The target is an S1 motif domain-containing protein from Tetranychidae.

Target sequence: MFCVPGDRLCVADDKNLGGRGTFLKGSYIYAALAGKVNIIENKDENIFEVMPHGNFVRKIPQVGDVVTCQVEKIVSNQCKCLIKCIADSVLKQPFKAIIRKEDVRATDKDNVELYTCFRPGDIILAKIIGLSESGYLLSTASNEFGVVIARSENGVLMVPVSWTEMMCPEFKVKETRKVARIAIESDSNASTSSKQSNNNF

Starting binder sequence: EEEEEEEEEELSEDEKEIAKYSKIFRLIFAMIFQEEVAEMEELGKEDDEEDKEALKEFAGEFIKLQEKWMEFLKKQAREEKEEEAS

Predicted structure:
């Protein structure tokens, strides 16, 4: 649940308490920050907190980092993008990066069609594998990396329907993407590690 | 077909599970929301009540998207378990 400062989150009582990113006013708990509302459920009580809309950090991306990027431009043999997040932190300034055609998938590297995997504007998960003159070199060869957020040609947010397709819900039209296999977990102990321990497939 | 789902303050056990999401989704949504706020600040609209309501509507799209992602991921995980068992 997303909120902005001043949003009323719930009634404040013995069961519903305000935590980080909230404030009490009258009988209600309000958002003090823009961001994501998190509800921590204990026995007979709920603690409402708001994750800040950005923990801006001044980190320098390093080889081996898992990053969140936005695609800027696709050419025949590489995808140009901007690194906007490192692991759990939103960067204050983005960094230039590229994904080479051979670094998109683990198999059939020379037969990859970049436009079937990514489109300009897509938000993707990737791993830094090196540096070049054009910026950081990224890889999406592992299954956990790929597209998370994409808009259709009509600007509508798409939903995933398979590991290779996303669908525009408004027009029911599918587009191909390399969809990221995101792990679901409530723990800070690295979602990528959980996927690695479930080595499949 | 009208498949709009409004966020409710009171959640069932299944809805609480759906509201759980990876740290990656929280990070991406925070990043996107911040970019929208920064764009509104650049246009001088950050304190306007109408602009705050527009941000809530915009954020609503991403909440629906997150719910669809969670449904998809749970479905894929269940299908993978069934394939492994066979």
């Amino acid at each position: 649940m997303f909120c902005v400062p001043g949003d009323r989150l719930c009634v404040a009582d013995d069961k519903n308490l305000g935590g980080r990113g909230t404030f009490l006013k009258g009988s209600y708990i309000y958002a003090a920050l823009a961001g994501k509302v998190n509800i921590i459920e204990n026995k007979d009580e709920n603690i409402f907190e708001v994750m800040p809309h950005g923990n801006f950090v001044r980190k320098i991306p390093q080889v081996g980092d898992v990053v969140t990027c936005q695609v800027e431009k696709i050419v025949s043999n590489q995808c140009k993008c901007l690194i906007k997040c490192i692991a759990d932190s939103v960067l204050k300034q983005p960094f230039k990066a590229i994904i080479r055609k051979e670094d998109v998938r683990a198999t059939d590297k020379d037969n990859v069609e970049l436009y079937t995997c990514f489109r300009p504007g897509d938000i993707i998960l990737a791993k830094i594998i090196g540096l070049s003159e054009s910026g950081y070199l990224l890889s999406t060869a592992s299954n956990e990396f790929g597209v998370v957020i994409a808009r259709s040609e009509n600007g509508v947010l798409m939903v995933p329907v398979s590991w290779t397709e996303m669908m525009c819900p408004e027009f029911k039209v599918k587009e191909t993407r390399k969809v990221a296999r995101i792990a679901i977990e409530s723990d800070s102990n690295a979602s990528t590690s959980s996927k690695q321990s479930n080595n499949n497939f | 077909e009208e498949e709009e789902e409004e966020e409710e303050e009171e959640l069932s056990e299944d809805e609480k599970e759906i509201a759980k999401y990876s740290k990656i989704f929280r990070l991406i949504f925070a990043m996107i929301f911040q970019e929208e706020v920064a764009e509104m600040e650049e246009l001088g609209k950050e304190d306007d009540e109408e602009d705050k309501e527009a941000l809530k509507e915009f954020a609503g799209e991403f909440i629906k998207l997150q719910e669809k992602w969670m449904e998809f991921l749970k479905k894929q995980a269940r299908e993978e378990k069934e394939e492994e068992a066979s």

Nothing here was measured at the bench: every structure and every effect on binding comes from a prediction model.

## Variant 1

E17A+Y21W+L27V edits the binder's first helix. Glu17 and Tyr21 make no steady contact, while Leu27 lies against the target's Cys85, Asp88 and Ser89.

The calculation favors this variant, and it becomes the working design. The binder repositions, with Ala17 meeting target Ile184 and Trp21 spreading over Leu125, Val148, Ala180 and Ile182. Val27 keeps only Asp88. The large indole probably buries enough nonpolar surface to offset that loss, though the edits are not tested separately.

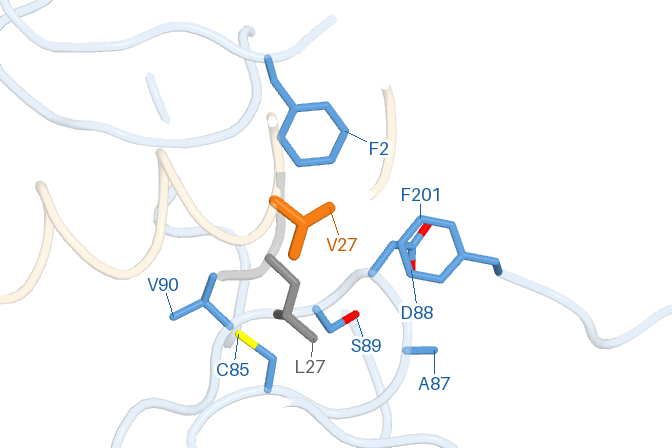
L27V near target Cys85, Asp88 and Ser89, with the old side chain gray, the new one orange and target residues blue. Each close-up shows one of several predicted models, with close polar atoms joined by dashes; the discussion ignores those that don't recur across predictions.

## Variant 2

In F25L+K68A+K81F, the old Phe25 covers target Val148 and Ile149. On the second helix, Lys68 rests on target Val159 and Lys81 has no stable partner.

This is a poorer predicted binder. In an altered pose, Leu25 only grazes Ile149, Ala68 still meets Val159, and Phe81 finds nothing. Leucine may be too small to replace the ring on this hydrophobic strand.

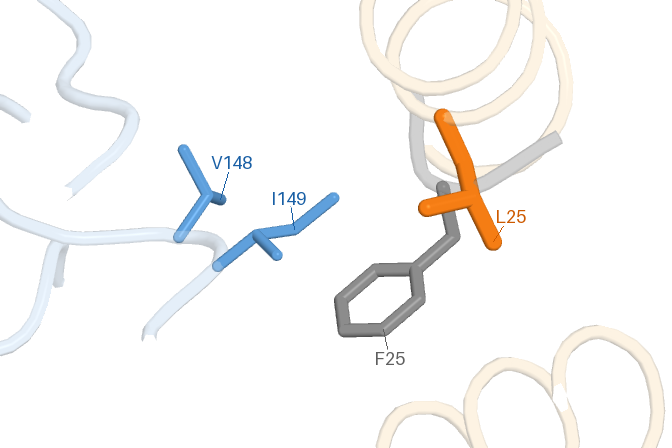
F25L beside target Val148 and Ile149.

## Variant 3

R26Y+E61K+L73A replaces Arg26, which contacts target Phe2; Glu61, which brushes Leu157; and Leu73, which sits against Trp163 and Ile182.

The variant is predicted to bind worse. The binder moves, Tyr26 picks up target Val4 and Ala34, and Lys61 remains peripheral. Ala73 loses both of leucine's partners and scarcely reaches Ile184, so lost hydrophobic packing is a plausible cause.

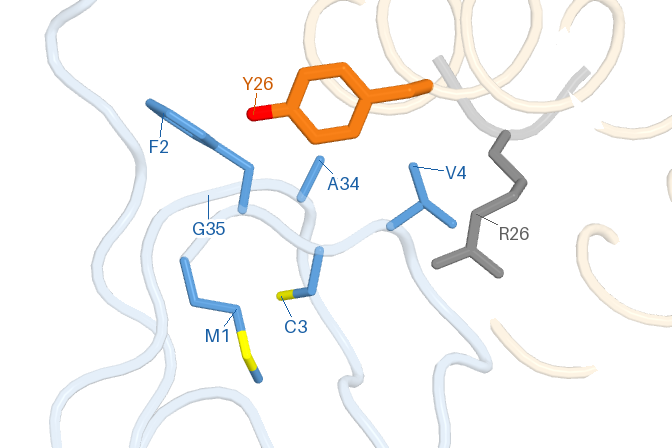
R26Y among target Phe2, Val4 and Ala34.

## Variant 4

Next comes R26E+K56R+L65N. Arg26 again starts beside target Phe2, Lys56 has no steady contact, and Leu65 lies across target Leu157 and Val159.

Predicted binding improves, and all three edits are carried forward. Glu26 meets target His53, and Arg56 forms a salt bridge with Asp7. Asn65 stays against Leu157 and hydrogen-bonds to the backbone of Met158. These polar pairings likely outweigh the loss of a salt bridge from binder Lys23 to target Asp88.

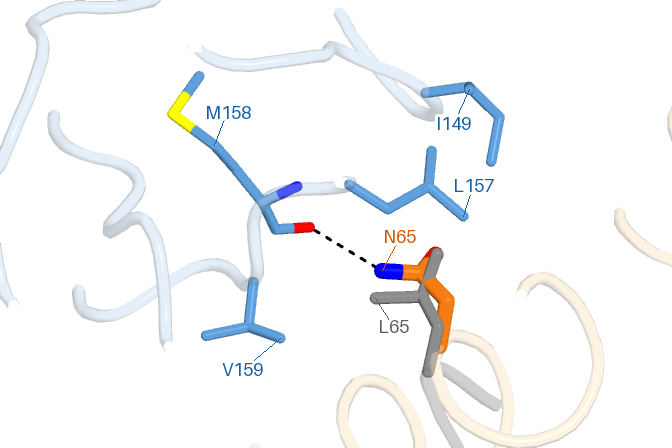
L65N alongside target Leu157, Met158 and Val159.

## Variant 5

L55F+F72Y enlarges two side chains on the second helix. Leu55 only skims target Val4, whereas Phe72 nestles against Pro160, Val161, Ser162 and Trp163.

The calculation strongly disfavors the pair. It cannot place the binder reliably, so there are no contacts to interpret. A hydroxyl might fit badly in the site around position 72, but the bulk at 55 could also be responsible.

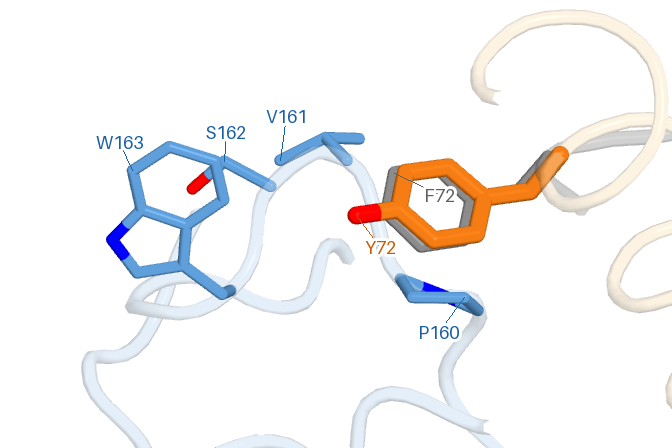
F72Y with target Pro160, Val161, Ser162 and Trp163.

## Variant 6

With E61L+W69I, two polar interactions are in play. Glu61 now pairs with target Arg151 and touches Leu157. Trp69 hydrogen-bonds to the backbone of target Val148 and contacts Val148, Pro160 and Val179.

The result is a poorer predicted binder. Both new side chains make only glancing contacts, and the salt bridge and hydrogen bond are gone. Aliphatic groups can supply neither, and isoleucine probably underfills the indole's space.

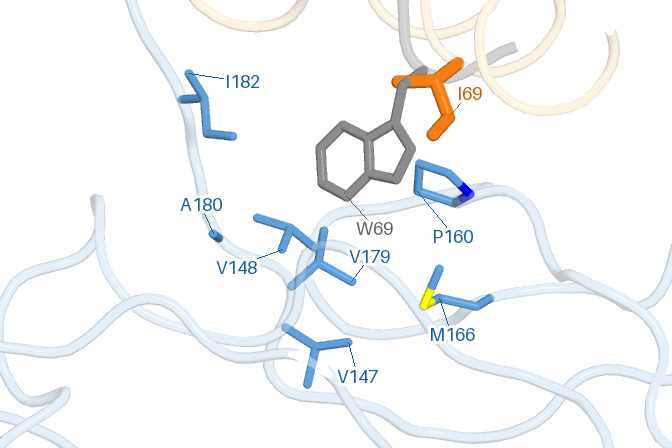
W69I amid target Val148, Pro160 and Val179.

## Variant 7

E35D+K68E+Q76M alters Glu35, the salt-bridge partner of target Lys84; Lys68, which lies on Val159; and Gln76, which touches and hydrogen-bonds to Trp163.

Predicted binding is essentially unchanged, and the working design stays. The shorter Asp35 loses Lys84, while Glu68 and Met76 still rest on Val159 and Trp163. The lost polar bonds may matter little, or be offset by a new contact between binder Ile28 and target Ile149.

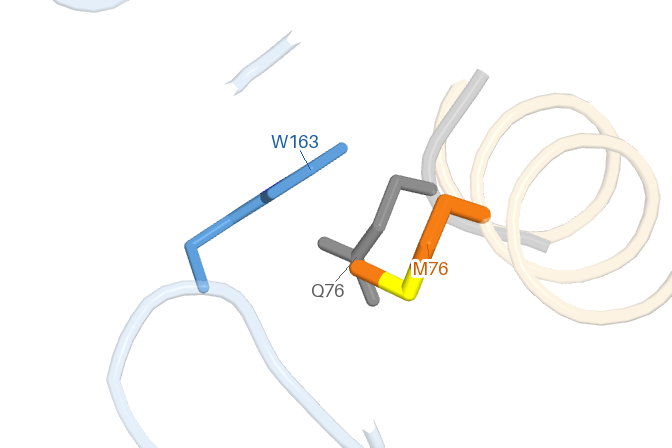
Q76M next to target Trp163.

## Variant 8

Before E26H+F29L+R56K, Glu26 touches target His53, Phe29 lies against Phe2, and Arg56 pairs with Asp7.

This combination is disfavored by the calculation. His26 moves to target Phe2 and Val4, and Leu29 makes only faint contact with Val4 and Ala34. Lys56 loses the salt bridge and sits near target Lys25. Like-charge repulsion and the missing aromatic pairing could both contribute.

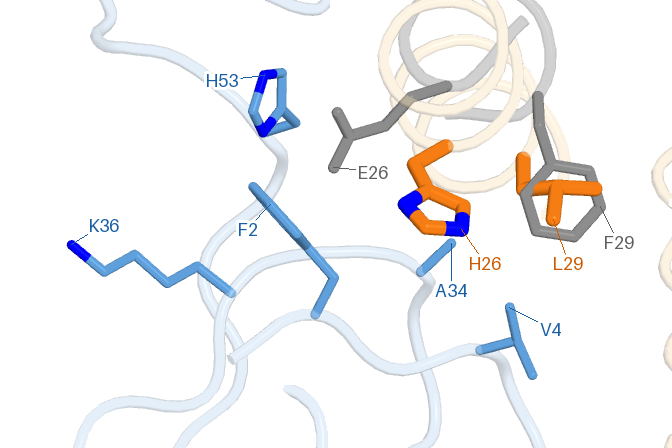
E26H and F29L near target Phe2, Val4, Ala34 and His53.

## Variant 9

E13D+E61W+F62I changes Glu13, at the fringe of target Ile184; Glu61, which engages Arg151 and Leu157; and Phe62, which spans Ile149 and Leu157.

It is predicted to bind worse. Asp13 settles against Ile184 and Trp61 covers Val156 and Leu157, but the Arg151 salt bridge disappears and Ile62 no longer reaches Ile149. As with leucine at 61, nonpolar character may not repay the lost charge pair.

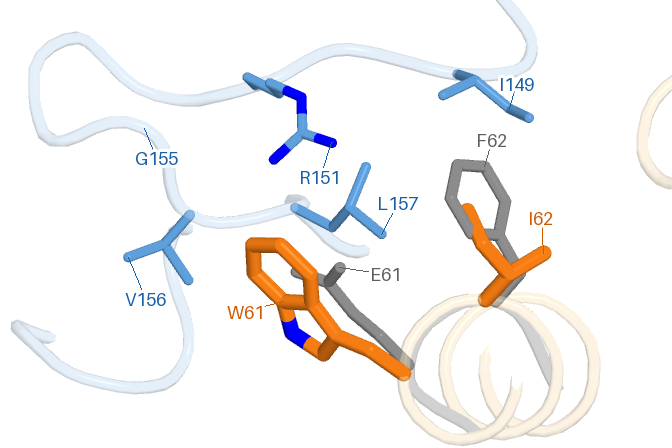
E61W and F62I beside target Ile149, Arg151, Val156 and Leu157.

## Variant 10

In A17V+K52T+F72L, Ala17 starts against target Ile184, Lys52 lacks a steady partner, and Phe72 occupies its site along Pro160 to Trp163.

Predicted binding falls sharply. Val17 keeps Ile184 and Thr52 stays unengaged. Leu72 loses Val161, the binder is displaced, and its Trp69 gives up the hydrogen bond to target Val148. The flat phenyl ring may help seat the second helix.

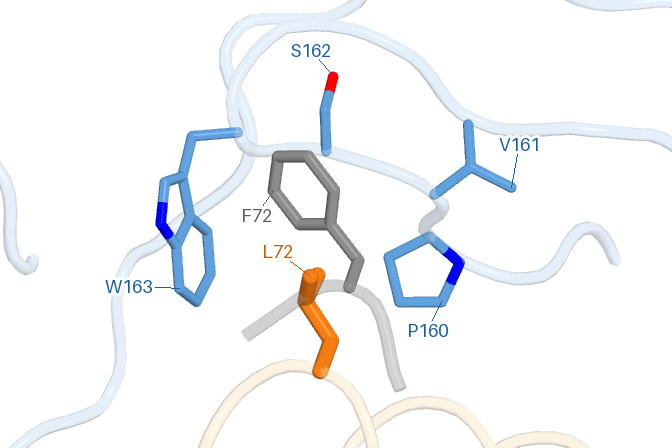
F72L against target Pro160 through Trp163.

## Variant 11

I32M+Q34N edits the first helix, where Ile32 contacts target Ile123 and Gln34 contacts Phe56.

This variant is a better predicted binder and becomes the working design. Met32 reaches target Ile149, while Asn34 retains Phe56. Flexible, unbranched methionine may fit this hydrophobic surface better. However, binder Phe62 loses target Leu157, and the contacts alone do not clearly explain the gain.

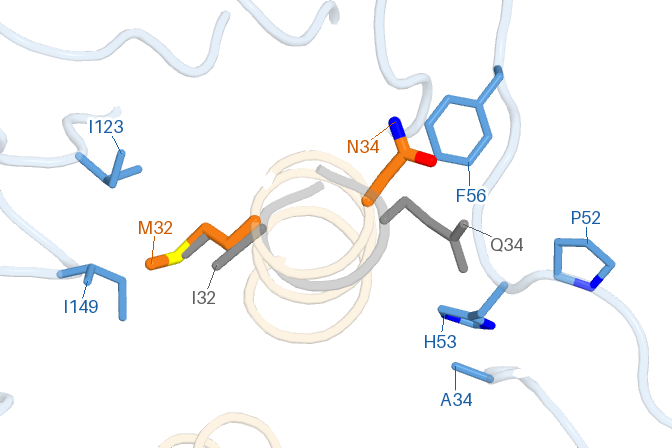
I32M and Q34N with target Phe56, Ile123 and Ile149.

## Variant 12

E35S+F72W+L73Y replaces Glu35, paired with target Lys84; Phe72, set against Pro160 to Trp163; and Leu73, now only lightly touching Trp163.

The variant is predicted to bind much worse. Ser35 trades Lys84 for Phe56. Trp72 keeps its neighbours and hydrogen-bonds to the Pro160 backbone, and Tyr73 bonds to the Ile182 backbone. Yet the binder sits differently, losing the bond from its Trp69 to target Val148 and the contact of its Met32 with Ile149. The larger rings probably gain local bonds at the expense of overall fit.

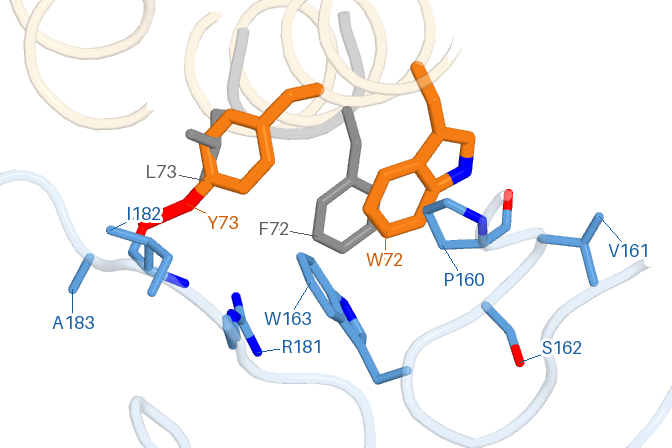
F72W and L73Y near target Pro160, Trp163 and Ile182.

## Variant 13

For A30E+M31L+V37Y, the starting contacts are Ala30 with target His53, and Met31 with Lys84, Cys85, Val90 and Ile123. Val37 makes no steady contact.

The calculation favors these edits, and they enter the working design. Glu30 reaches target Val90, Leu31 keeps all of methionine's partners except Ile123, and Tyr37 lies against Ala34 and His53. Farther away, binder Asp14 engages target Glu185 and Ser186. Extending the interface at both ends of the helix is the likely benefit.

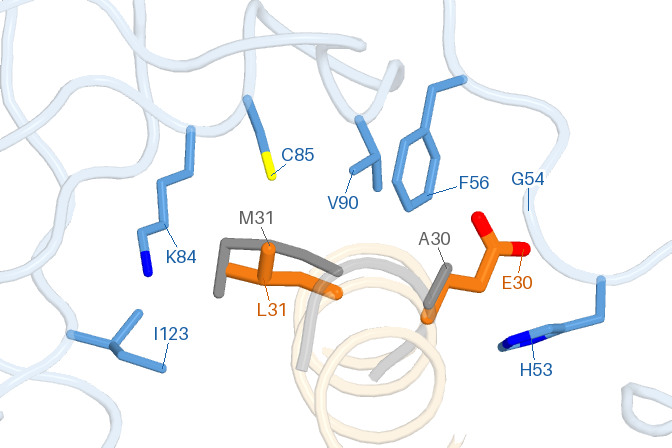
A30E and M31L among target His53, Lys84, Cys85, Val90 and Ile123.

## Variant 14

E13L+I28V+L31M acts on Glu13, now touching target Ser186; Ile28, set against Ile123, Val148 and Ile149; and Leu31, beside Lys84, Cys85 and Val90.

This is a far poorer predicted binder. Met31 regains Ile123, but Val28 holds only Ile123 and Leu13 makes marginal contacts. As the binder rearranges, its Asp14 loses its hold on target Glu185 and Ser186. Earlier working designs tolerated Met31, so suspicion falls more on the edits at 13 and 28.

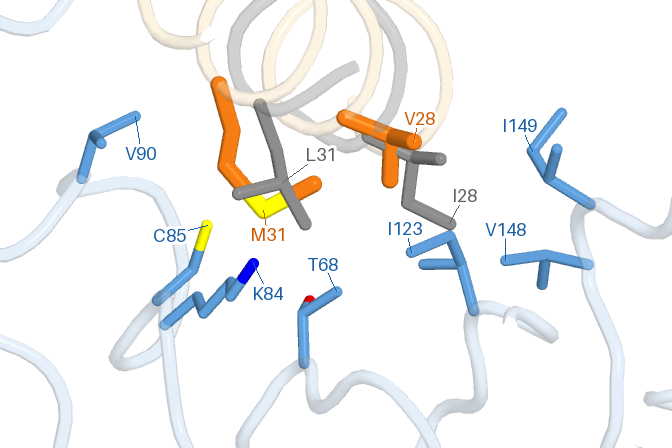
I28V and L31M with target Cys85, Ile123, Val148 and Ile149.

## Variant 15

D14T+A17M+F72N changes Asp14, hydrogen-bonded to the backbone and side chain of target Ser186; Ala17, against Ile184 and Glu185; and Phe72, along Pro160 to Trp163.

The calculation disfavors it by a wide margin. In a changed pose, Thr14 has no steady contact, Met17 keeps only Ile184, and Asn72 hardly reaches Pro160. Losing both a polar anchor and an aromatic one probably accounts for the drop.

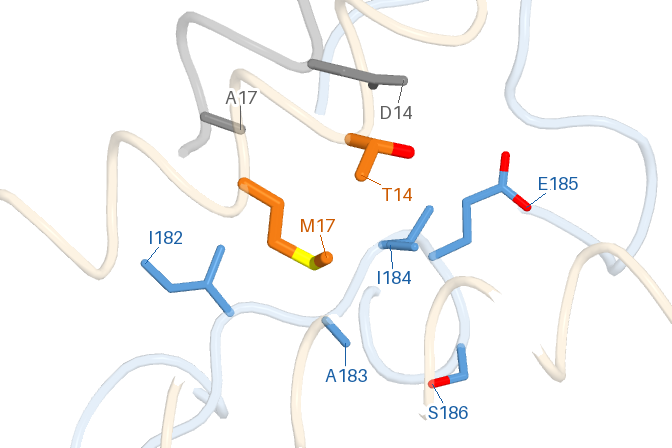
D14T and A17M along target Ile184, Glu185 and Ser186.

## What the predictions favor

Variant 13 is the best design overall, with a confidently modelled interface and far better predicted binding than the start. It carries E17A+Y21W+R26E+L27V+A30E+M31L+I32M+Q34N+V37Y+K56R+L65N.

Final binder sequence: EEEEEEEEEELSEDEKAIAKWSKIFEVIFELMFNEEYAEMEELGKEDDEEDKEALREFAGEFIKNQEKWMEFLKKQAREEKEEEAS

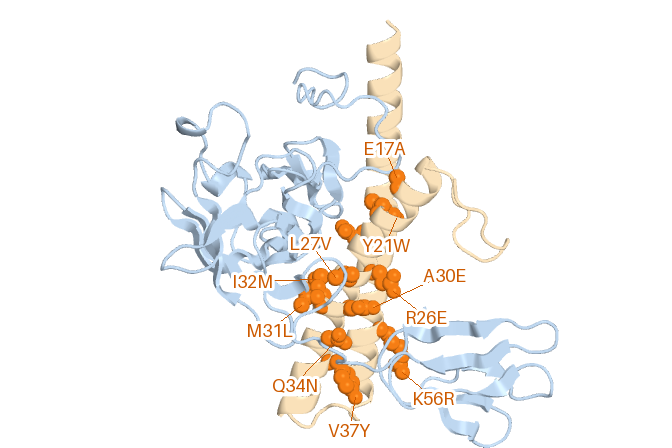
The final complex, with the target pale blue, the binder pale orange and side chains that differ from the start shown as orange spheres.

The predictions favor a broad hydrophobic face. On the binder's first helix, Trp21 covers target Ile182 and Ile184, while Phe25, Ile28 and Met32 share Ile123, Val148 and Ile149. Leu31 meets target Cys85 and Val90, and the rings of Phe29 and Tyr37 reach Phe2 and His53 respectively. On the second helix, Trp69 supplies both bulk and a hydrogen bond to target Val148, and Phe72 fits along Pro160 to Trp163. Every variant replacing Phe72 fares much worse, although each also carries other edits.

Around that face, the favored polar groups have specific partners: binder Asp14 with target Ser186, Arg56 with Asp7, Glu61 with Arg151, and Asn65 with the Met158 backbone. Positions 35, 68 and 76 appear more forgiving.

Since edits always come in groups, these assignments remain inferences. The calculations argue against shrinking the hydrophobic side chains at 25, 28, 69 and 73, replacing Phe72, or trading the paired charge at 61 for nonpolar bulk.